Q: What are the two sequences?

A: The target is an HTH crp-type domain-containing protein from a Gammaproteobacteria bacterium: MLAASRKLTADVKSLALQDVYGRVANVLMDLAEERGDGTLFIPEKLTQQDIADRVGASREMVARILKDLTIGEYIRFEGRHIVINTRLPAKY

The starting design is a 93-residue minibinder: EDDEEIIRIINYMRTIVWLIMDDAEDDEEEGPGSPESRERRLRARQIIIQLMRIVKRIIRRREGGESERARRLLRELFRFLRDIFEEYFGEED

Predicted complex (target, then binder):
Amino acid sequence: MLAASRKLTADVKSLALQDVYGRVANVLMDLAEERGDGTLFIPEKLTQQDIADRVGASREMVARILKDLTIGEYIRFEGRHIVINTRLPAKY
Amino acid sequence: EDDEEIIRIINYMRTIVWLIMDDAEDDEEEGPGSPESRERRLRARQIIIQLMRIVKRIIRRREGGESERARRLLRELFRFLRDIFEEYFGEED
């Protein structure tokens, strides 16, 4: 058994966050539209509550996921709009 | 390498601003003017002030040390923060 598997399953809270992450990623990718330059832009002005409602999660979990996606350089914000810099990972 | 770190910080600050402004404008549960809504607004105001101070400090420290791109993005971030502050939290004096 790989040692990394033990660390990934040690925290039930971490496992729940990974599941919500997948749902957030799917919502963002579904709403994104490719621009003429190849970047992915979300034309809808999403709120934390909008995302939370769609994925069935708390606003705090959504905020945490958006921060993590920013740190990973997968997304950025242009004003009120989310821009996807690169394909969102299936899990992190 | 320094430019990439500055850009990451700028992008993270823009995410933080999006999060706090969304919270400050959200009256769905309490309605406008509630104590909870006022508290979120005051918190957002103070966070914007602190972000402006941080960005200004970064700009001052990194003069001549960063690329023109990083410098432009820092100035744009500061202007964005100032515009938010004046538009949503304008306090003369």
């Amino acid at each position: 058994m790989l040692a990394a598997s033990r660390k990934l399953t040690a925290d039930v809270k971490s496992l729940a966050l990974q599941d919500v992450y997948g749902r957030v990623a799917n919502v963002l990718m579904d709403l994104a539209e490719e621009r003429g330059d190849g970047t992915l832009f979300i034309p809808e002005k999403l709120t934390q509550q909008d995302i939370a409602d769609r994925v069935g999660a708390s606003r705090e979990m959504v905020a945490r996921i958006l921060k993590d996606l920013t740190i990973g350089e997968y997304i950025r914000f242009e004003g009120r709009h989310i821009v996807i810099n690169t394909r969102l990972p299936a899990k992190y | 390498e320094d430019d990439e770190e500055i850009i990451r910080i700028i992008n993270y600050m823009r995410t933080i601003v999006w999060l706090i402004m969304d919270d400050a404008e959200d009256d769905e549960e309490e309605g406008p003017g509630s104590p909870e809504s006022r508290e979120r607004r005051l918190r957002a105001r103070q966070i914007i002030i602190q972000l402006m101070r941080i960005v200004k400090r970064i700009i001052r420290r990194r003069e001549g040390g960063e690329s023109e791109r990083a410098r432009r993005l820092l100035r744009e971030l500061f202007r964005f923060l100032r515009d938010i502050f004046e538009e949503y939290f304008g306090e003369e004096d």

Q: Where do they meet?

A: The binder's first helix lies across target helix residues such as Q48, R59, K67 and T70, strand residue F77, and loop residues including T47, E73 and R80. Every structure and binding effect here is computed, not measured. Mutations are always in the binder, and each design is compared with the template, meaning the best design so far.

Q: Does M21L+D22N+E25I gain or lose affinity relative to the starting template?

A: It is predicted to lose affinity, and no reliable pose emerges. Binder D22 hydrogen-bonds to the side chain and backbone of target Q48, and E25 forms a salt bridge with target R80, while M21 has no steady contact. Removing both negative charges may be the cost.

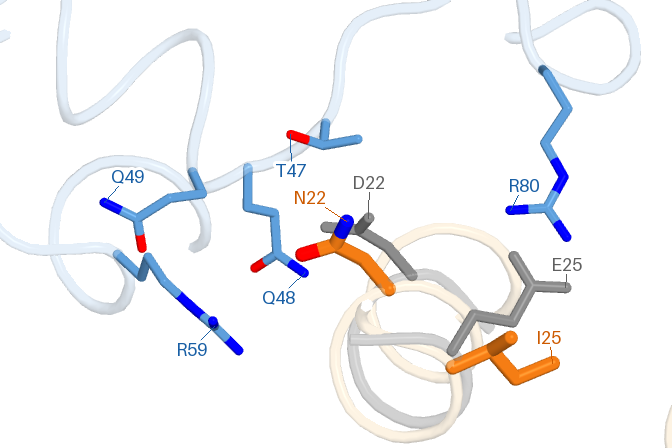
D22N+E25I overlaid on the template's pose near target Q48, R59 and R80, with old side chains gray, new ones orange and target residues blue. Throughout, dashed lines are the polar contacts of just the one model drawn; only those that persist from model to model count as bonds in the text.

Q: Does I10R+Y12L+W18A bring about stronger binding?

A: No, predicted binding weakens and the placement becomes uncertain. Binder I10 makes no steady contact, and Y12 rests on target K67 and I71. W18 nestles among target L46, T47, Q48, L66, F77 and R80, a space alanine cannot fill, so it is the likeliest suspect.

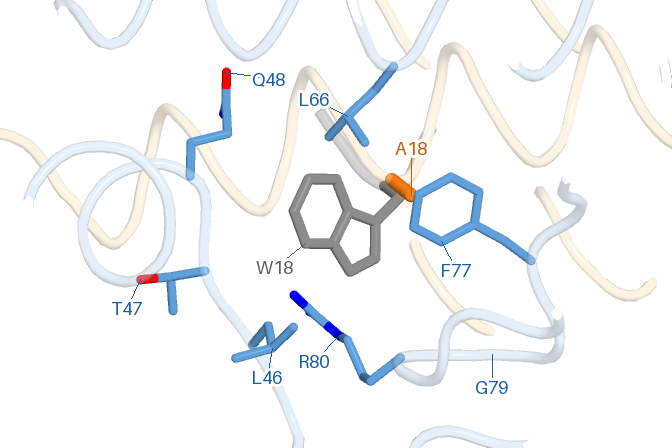
W18A overlaid on the template's pose, among target L46, L66, F77 and R80.

Q: D26Y+D93V: keep or toss?

A: Keep; predicted binding improves greatly, making this the template. Binder D26 forms a salt bridge with target R59, whereas Y26 packs against both R59 and Q49. An aromatic ring can lie along such long polar side chains, which probably outweighs the lost charge pair. Position 93, at the binder's tail, has no steady contact either way.

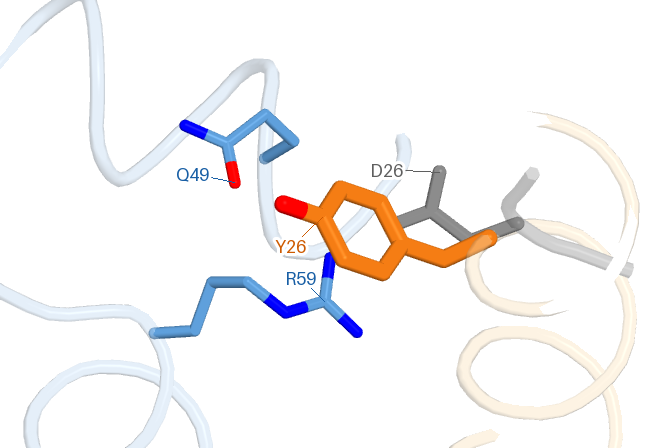
D26Y beside target Q49 and R59.

Q: Is affinity gained or lost with D22N+L73R+V93A?

A: Much is lost in the prediction, which gives no dependable pose. In this template, binder D22 also pairs with target R59, a salt bridge that neutral asparagine cannot make. Binder L73 and V93 have no steady target contact, though their mutations may still contribute.

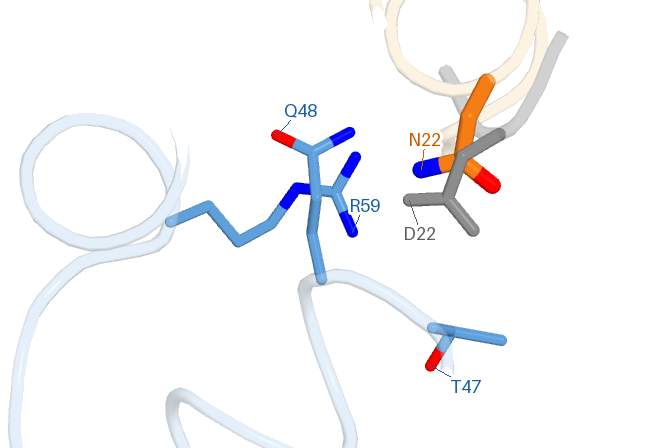
D22N overlaid on the template's pose, near target T47, Q48 and R59.

Q: Does N11L+R14E+E25H bind more strongly than the template?

A: No, modelled binding is far weaker, with no settled pose. Binder N11 only grazes target T70 and R76, and R14 brushes target F77. The clearest casualty is the salt bridge from E25 to target R80, although the charge reversal at 14 could also matter.

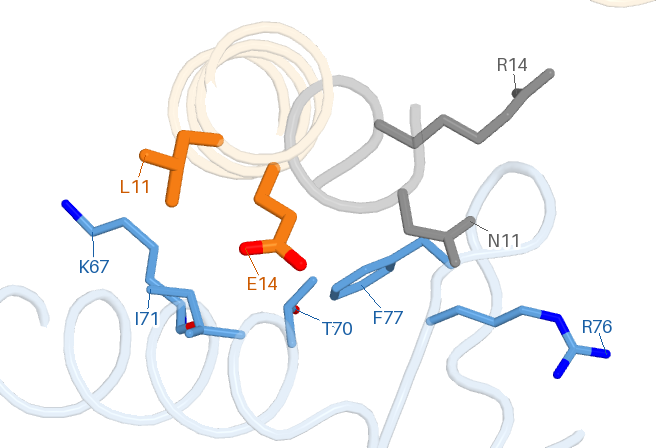
N11L+R14E overlaid on the template's pose, near target T70, R76 and F77.

Q: Keep or toss Y12L+I16D+I47A?

A: Keep; predicted binding improves, and this becomes the template. Binder Y12 lies on target K67 and I71, while the smaller L12 settles on T70 and I71. At 16, a salt bridge to K67 replaces isoleucine's packing, plausibly a better match for lysine's charge. Binder position 47 stays off the interface, and W18 gains contact with target L46. The credit cannot be divided, but Y12L is evidently tolerated here.

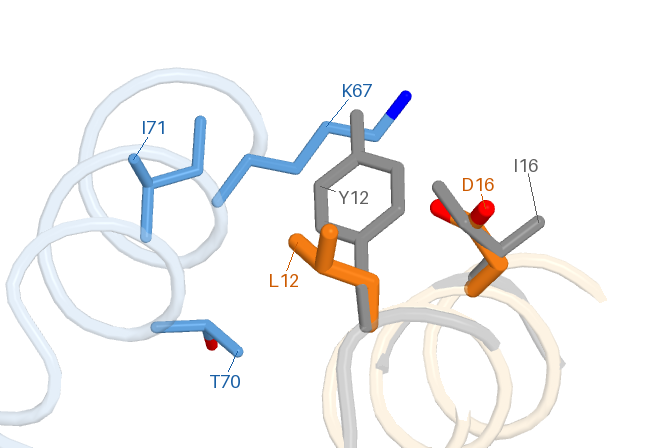
Y12L+I16D beside target K67, T70 and I71.

Q: What happens to affinity with R14A+E36A?

A: It is predicted to fall. Binder position 14 only skims target F77 as either arginine or alanine, and position 36, in the second helix, has no steady contact. The contacts leave this loss unexplained.

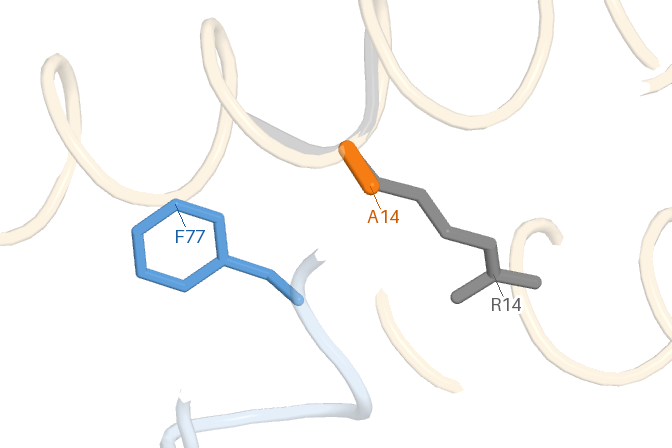
R14A near target F77.

Q: Does stronger binding result from W18A+Y26D?

A: No, computed binding weakens sharply and the pose is unreliable. Alanine removes the broad ring that packs against target L66 and F77, along with the hydrogen bond to the backbone of target R80. Y26D also takes away the ring lying on target Q49 and R59. Both losses probably count.

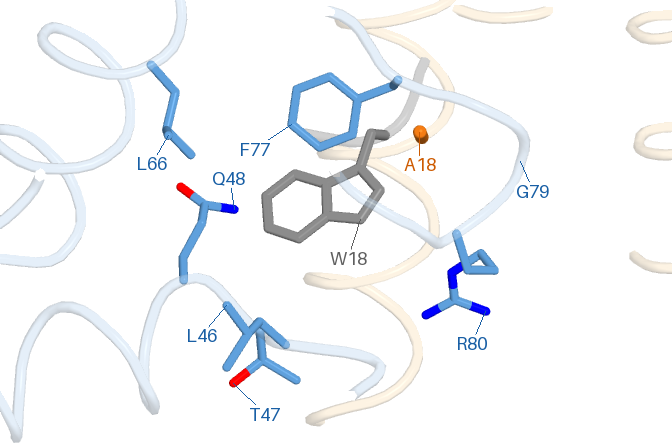
W18A overlaid on the template's pose, among target Q48, L66, F77 and R80.

Q: R14Y+L19M+Y88R: keep or toss for binding?

A: Toss; predicted binding worsens. Binder L19 packs on target Q48, A63 and K67, and M19 trades Q48 for L66. Y14 still only brushes target F77, and R88 loses tyrosine's faint touch on target R80. Meanwhile, binder T15 loses target K67, and W18 loses both target L46 and its bond to the R80 backbone, suggesting that the helix sits less snugly.

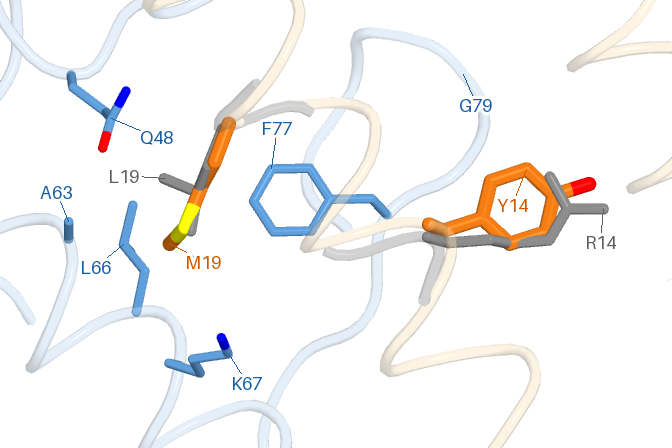
R14Y+L19M near target Q48, A63, L66, K67 and F77.

Q: Does N11A+L19Y+D22N lose or gain affinity?

A: It loses heavily in the prediction, and no trustworthy pose remains. Binder N11 has only glancing contacts to give up. Tyrosine may be too bulky for leucine's place against target A63, and D22N again removes the charge facing target R59.

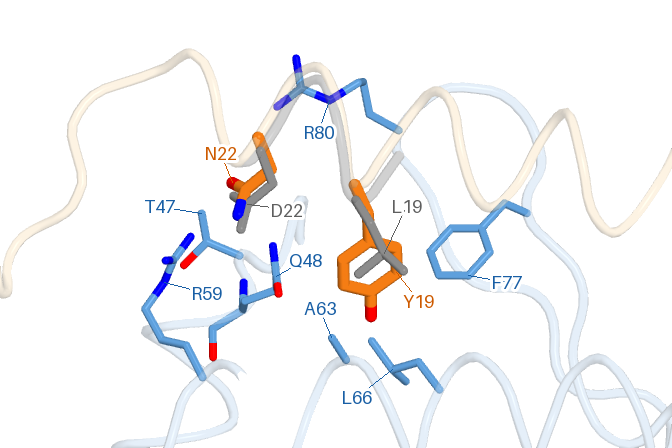
L19Y+D22N overlaid on the template's pose, near target Q48, R59 and A63.

Q: Does L12Q+W18L+L19M strengthen binding?

A: No, binding is expected to be much weaker, with the placement unresolved. Glutamine puts a polar group where binder L12 meets target T70 and I71, and methionine alters the fit by target A63. Leucine at 18 stays hydrophobic but lacks tryptophan's breadth and its ring NH for hydrogen bonding, so greasiness alone may not be enough.

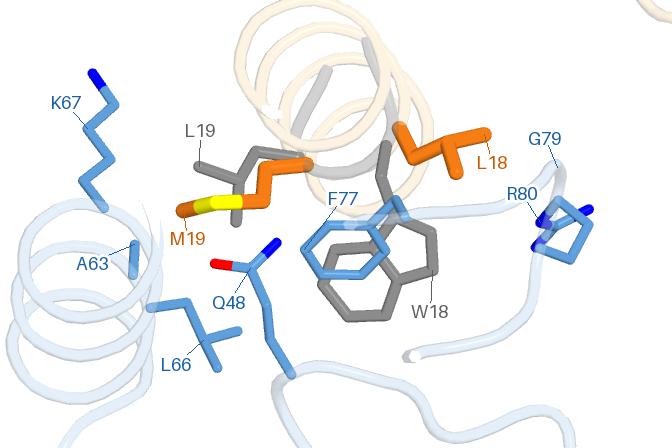
W18L+L19M overlaid on the template's pose, near target A63, L66, F77 and R80.

Q: And D23K+E25D, keep or toss?

A: Toss; predicted binding is far worse, without a credible pose. Binder D23 hydrogen-bonds to target Q48 and pairs with target R59, which would likely repel a lysine. Aspartate at 25 keeps the charge but may be too short to reach target R80.

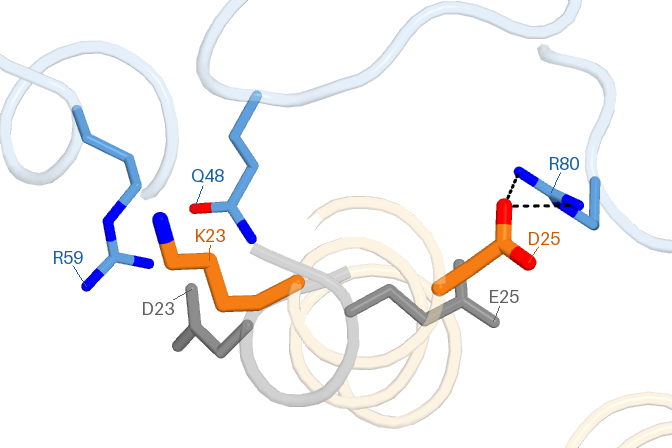
D23K+E25D near target Q48, R59 and R80.

Q: Is D22E+F80N a gain or a loss in affinity?

A: A large predicted loss. Binder E22 still packs on target T47 and Q48, but it drops the hydrogen bonds to Q48 and pairs with target R80 instead of R59. In the third helix, binder position 80 loses its packing on target G79. Binder D23 also loses its bond to Q48, and W18 its hold on target L46 and the R80 backbone. Length seems to matter at 22 as well as charge, though F80N may share the blame.

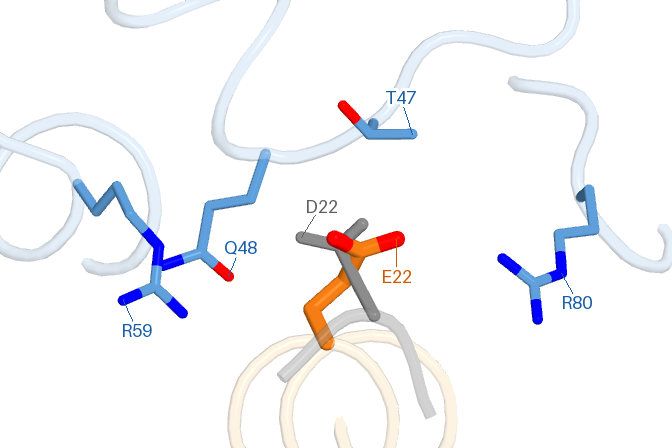
D22E among target T47, Q48, R59 and R80.

Q: Does D27M+I58L give stronger binding?

A: Yes, stronger binding is predicted, and this is the new template. Neither binder position touches the target steadily, before or after, so contacts offer no explanation. Methionine and leucine generally favor helices more than the residues they replace, so a steadier binder is one possibility.

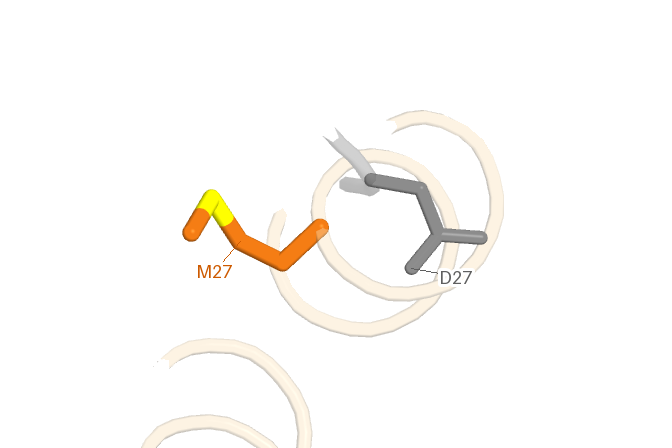
D27M, with the previous binder overlaid on the new pose and no target residue close enough to draw.

Q: Is D2N+I10R one to keep or to toss?

A: Toss; modelled binding worsens greatly. Neither position has a steady target contact in either form, yet binder W18 loses its bond to the target R80 backbone, and binder F80 leaves target G79. The effect appears indirect, and its cause is unclear.

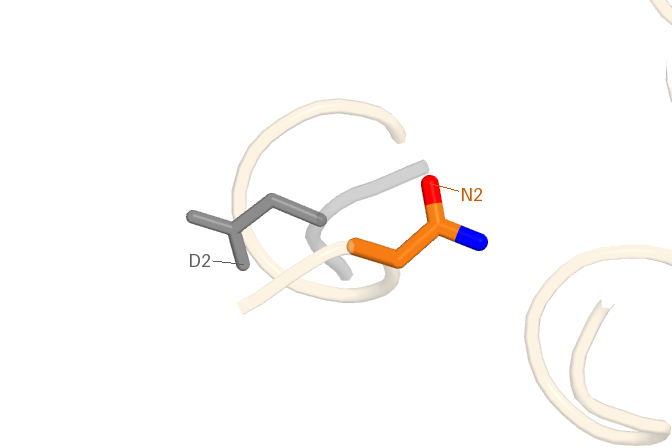
D2N, with no target residue close enough to draw.

Q: Which way does affinity go with I10R+M21A+L73R?

A: Steeply down in the prediction, with no convincing pose. None of these binder residues steadily contacts the target in the template. All are hydrophobic, so swapping them for arginine or alanine might disturb the packing between the binder's own helices.

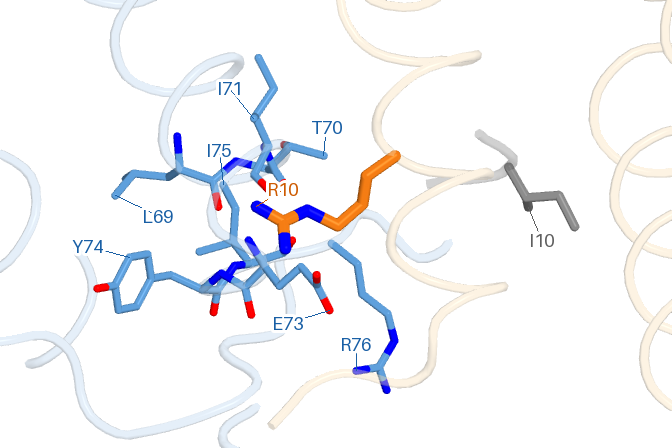
I10R overlaid on the template's pose, near target T70, E73 and R76.

Q: Does I6V+A24L make binding stronger?

A: No, predicted binding is far weaker and the pose is in doubt. Both residues belong to the binder's first helix but have no steady target contact, so the interface does not account for the drop.

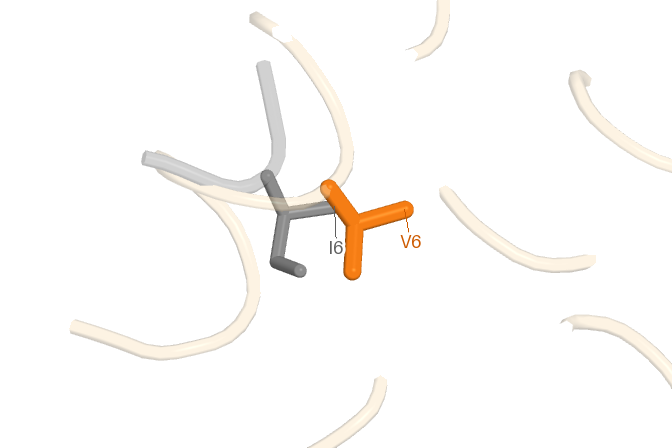
I6V, with no target residue close enough to draw.

Q: V55T+E92D: keep or toss?

A: Either; predicted binding is about the same, so the template stays. These positions, in the binder's second and third helices, make no steady target contact before or after. Binder D23 loses its hydrogen bond to target Q48 at no evident cost.

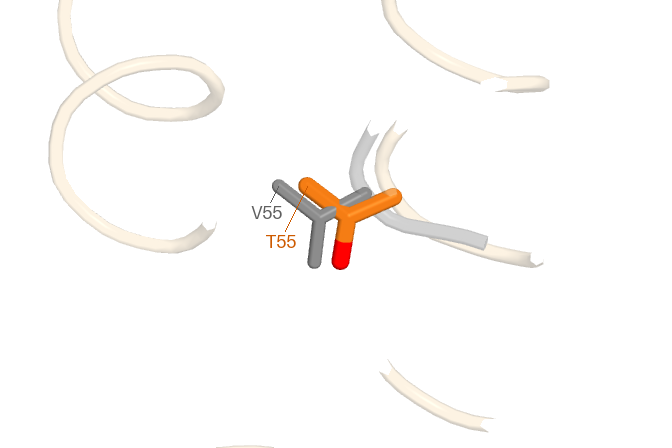
V55T, with no target residue close enough to draw.

Q: Which design is best overall?

A: The one carrying Y12L+I16D+D26Y+D27M+I47A+I58L+D93V, which has a confidently modelled interface and is predicted to bind far better than the start: EDDEEIIRIINLMRTDVWLIMDDAEYMEEEGPGSPESRERRLRARQAIIQLMRIVKRLIRRREGGESERARRLLRELFRFLRDIFEEYFGEEV

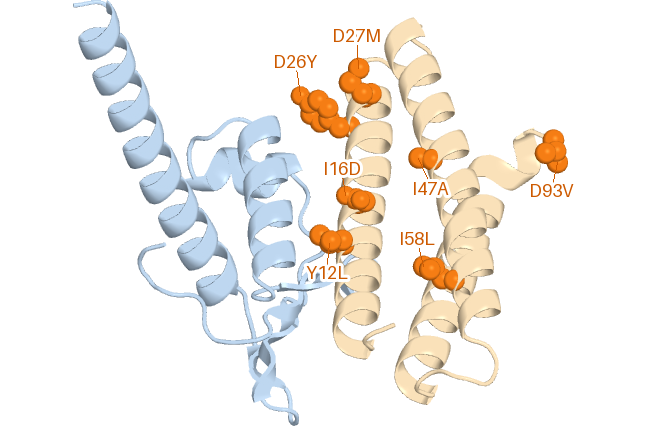
The final complex, with the target pale blue, the binder pale orange and side chains that differ from the start as orange spheres.

Q: What does this target want from a binder?

A: The predictions favor one helix combining close packing with well-placed acids, though mutations come in groups, so individual roles are inferred. Binder W18 supplies a broad ring against target L66 and F77 and a hydrogen bond to the R80 backbone. Leucine suits 19, beside target A63, and 12, on target T70, while an aromatic ring at 26 covers target Q49 and R59. Binder T15 hydrogen-bonds to target T70, R8 pairs with target E73, and F80 rests on target G79.

The target's positive charges are best met by binder D16 for K67, D22 and D23 for R59, and E25 for R80, with the short D22 also bonding to target Q48.

The predictions argue against shrinking W18, replacing L19 with methionine or tyrosine, and changing the charge or length of the acids at 22 and 25 or the charge at 23. They also call for care beyond the main contacts: every design that replaces binder R14, or puts arginine at binder position 10 or 73, is predicted to bind worse.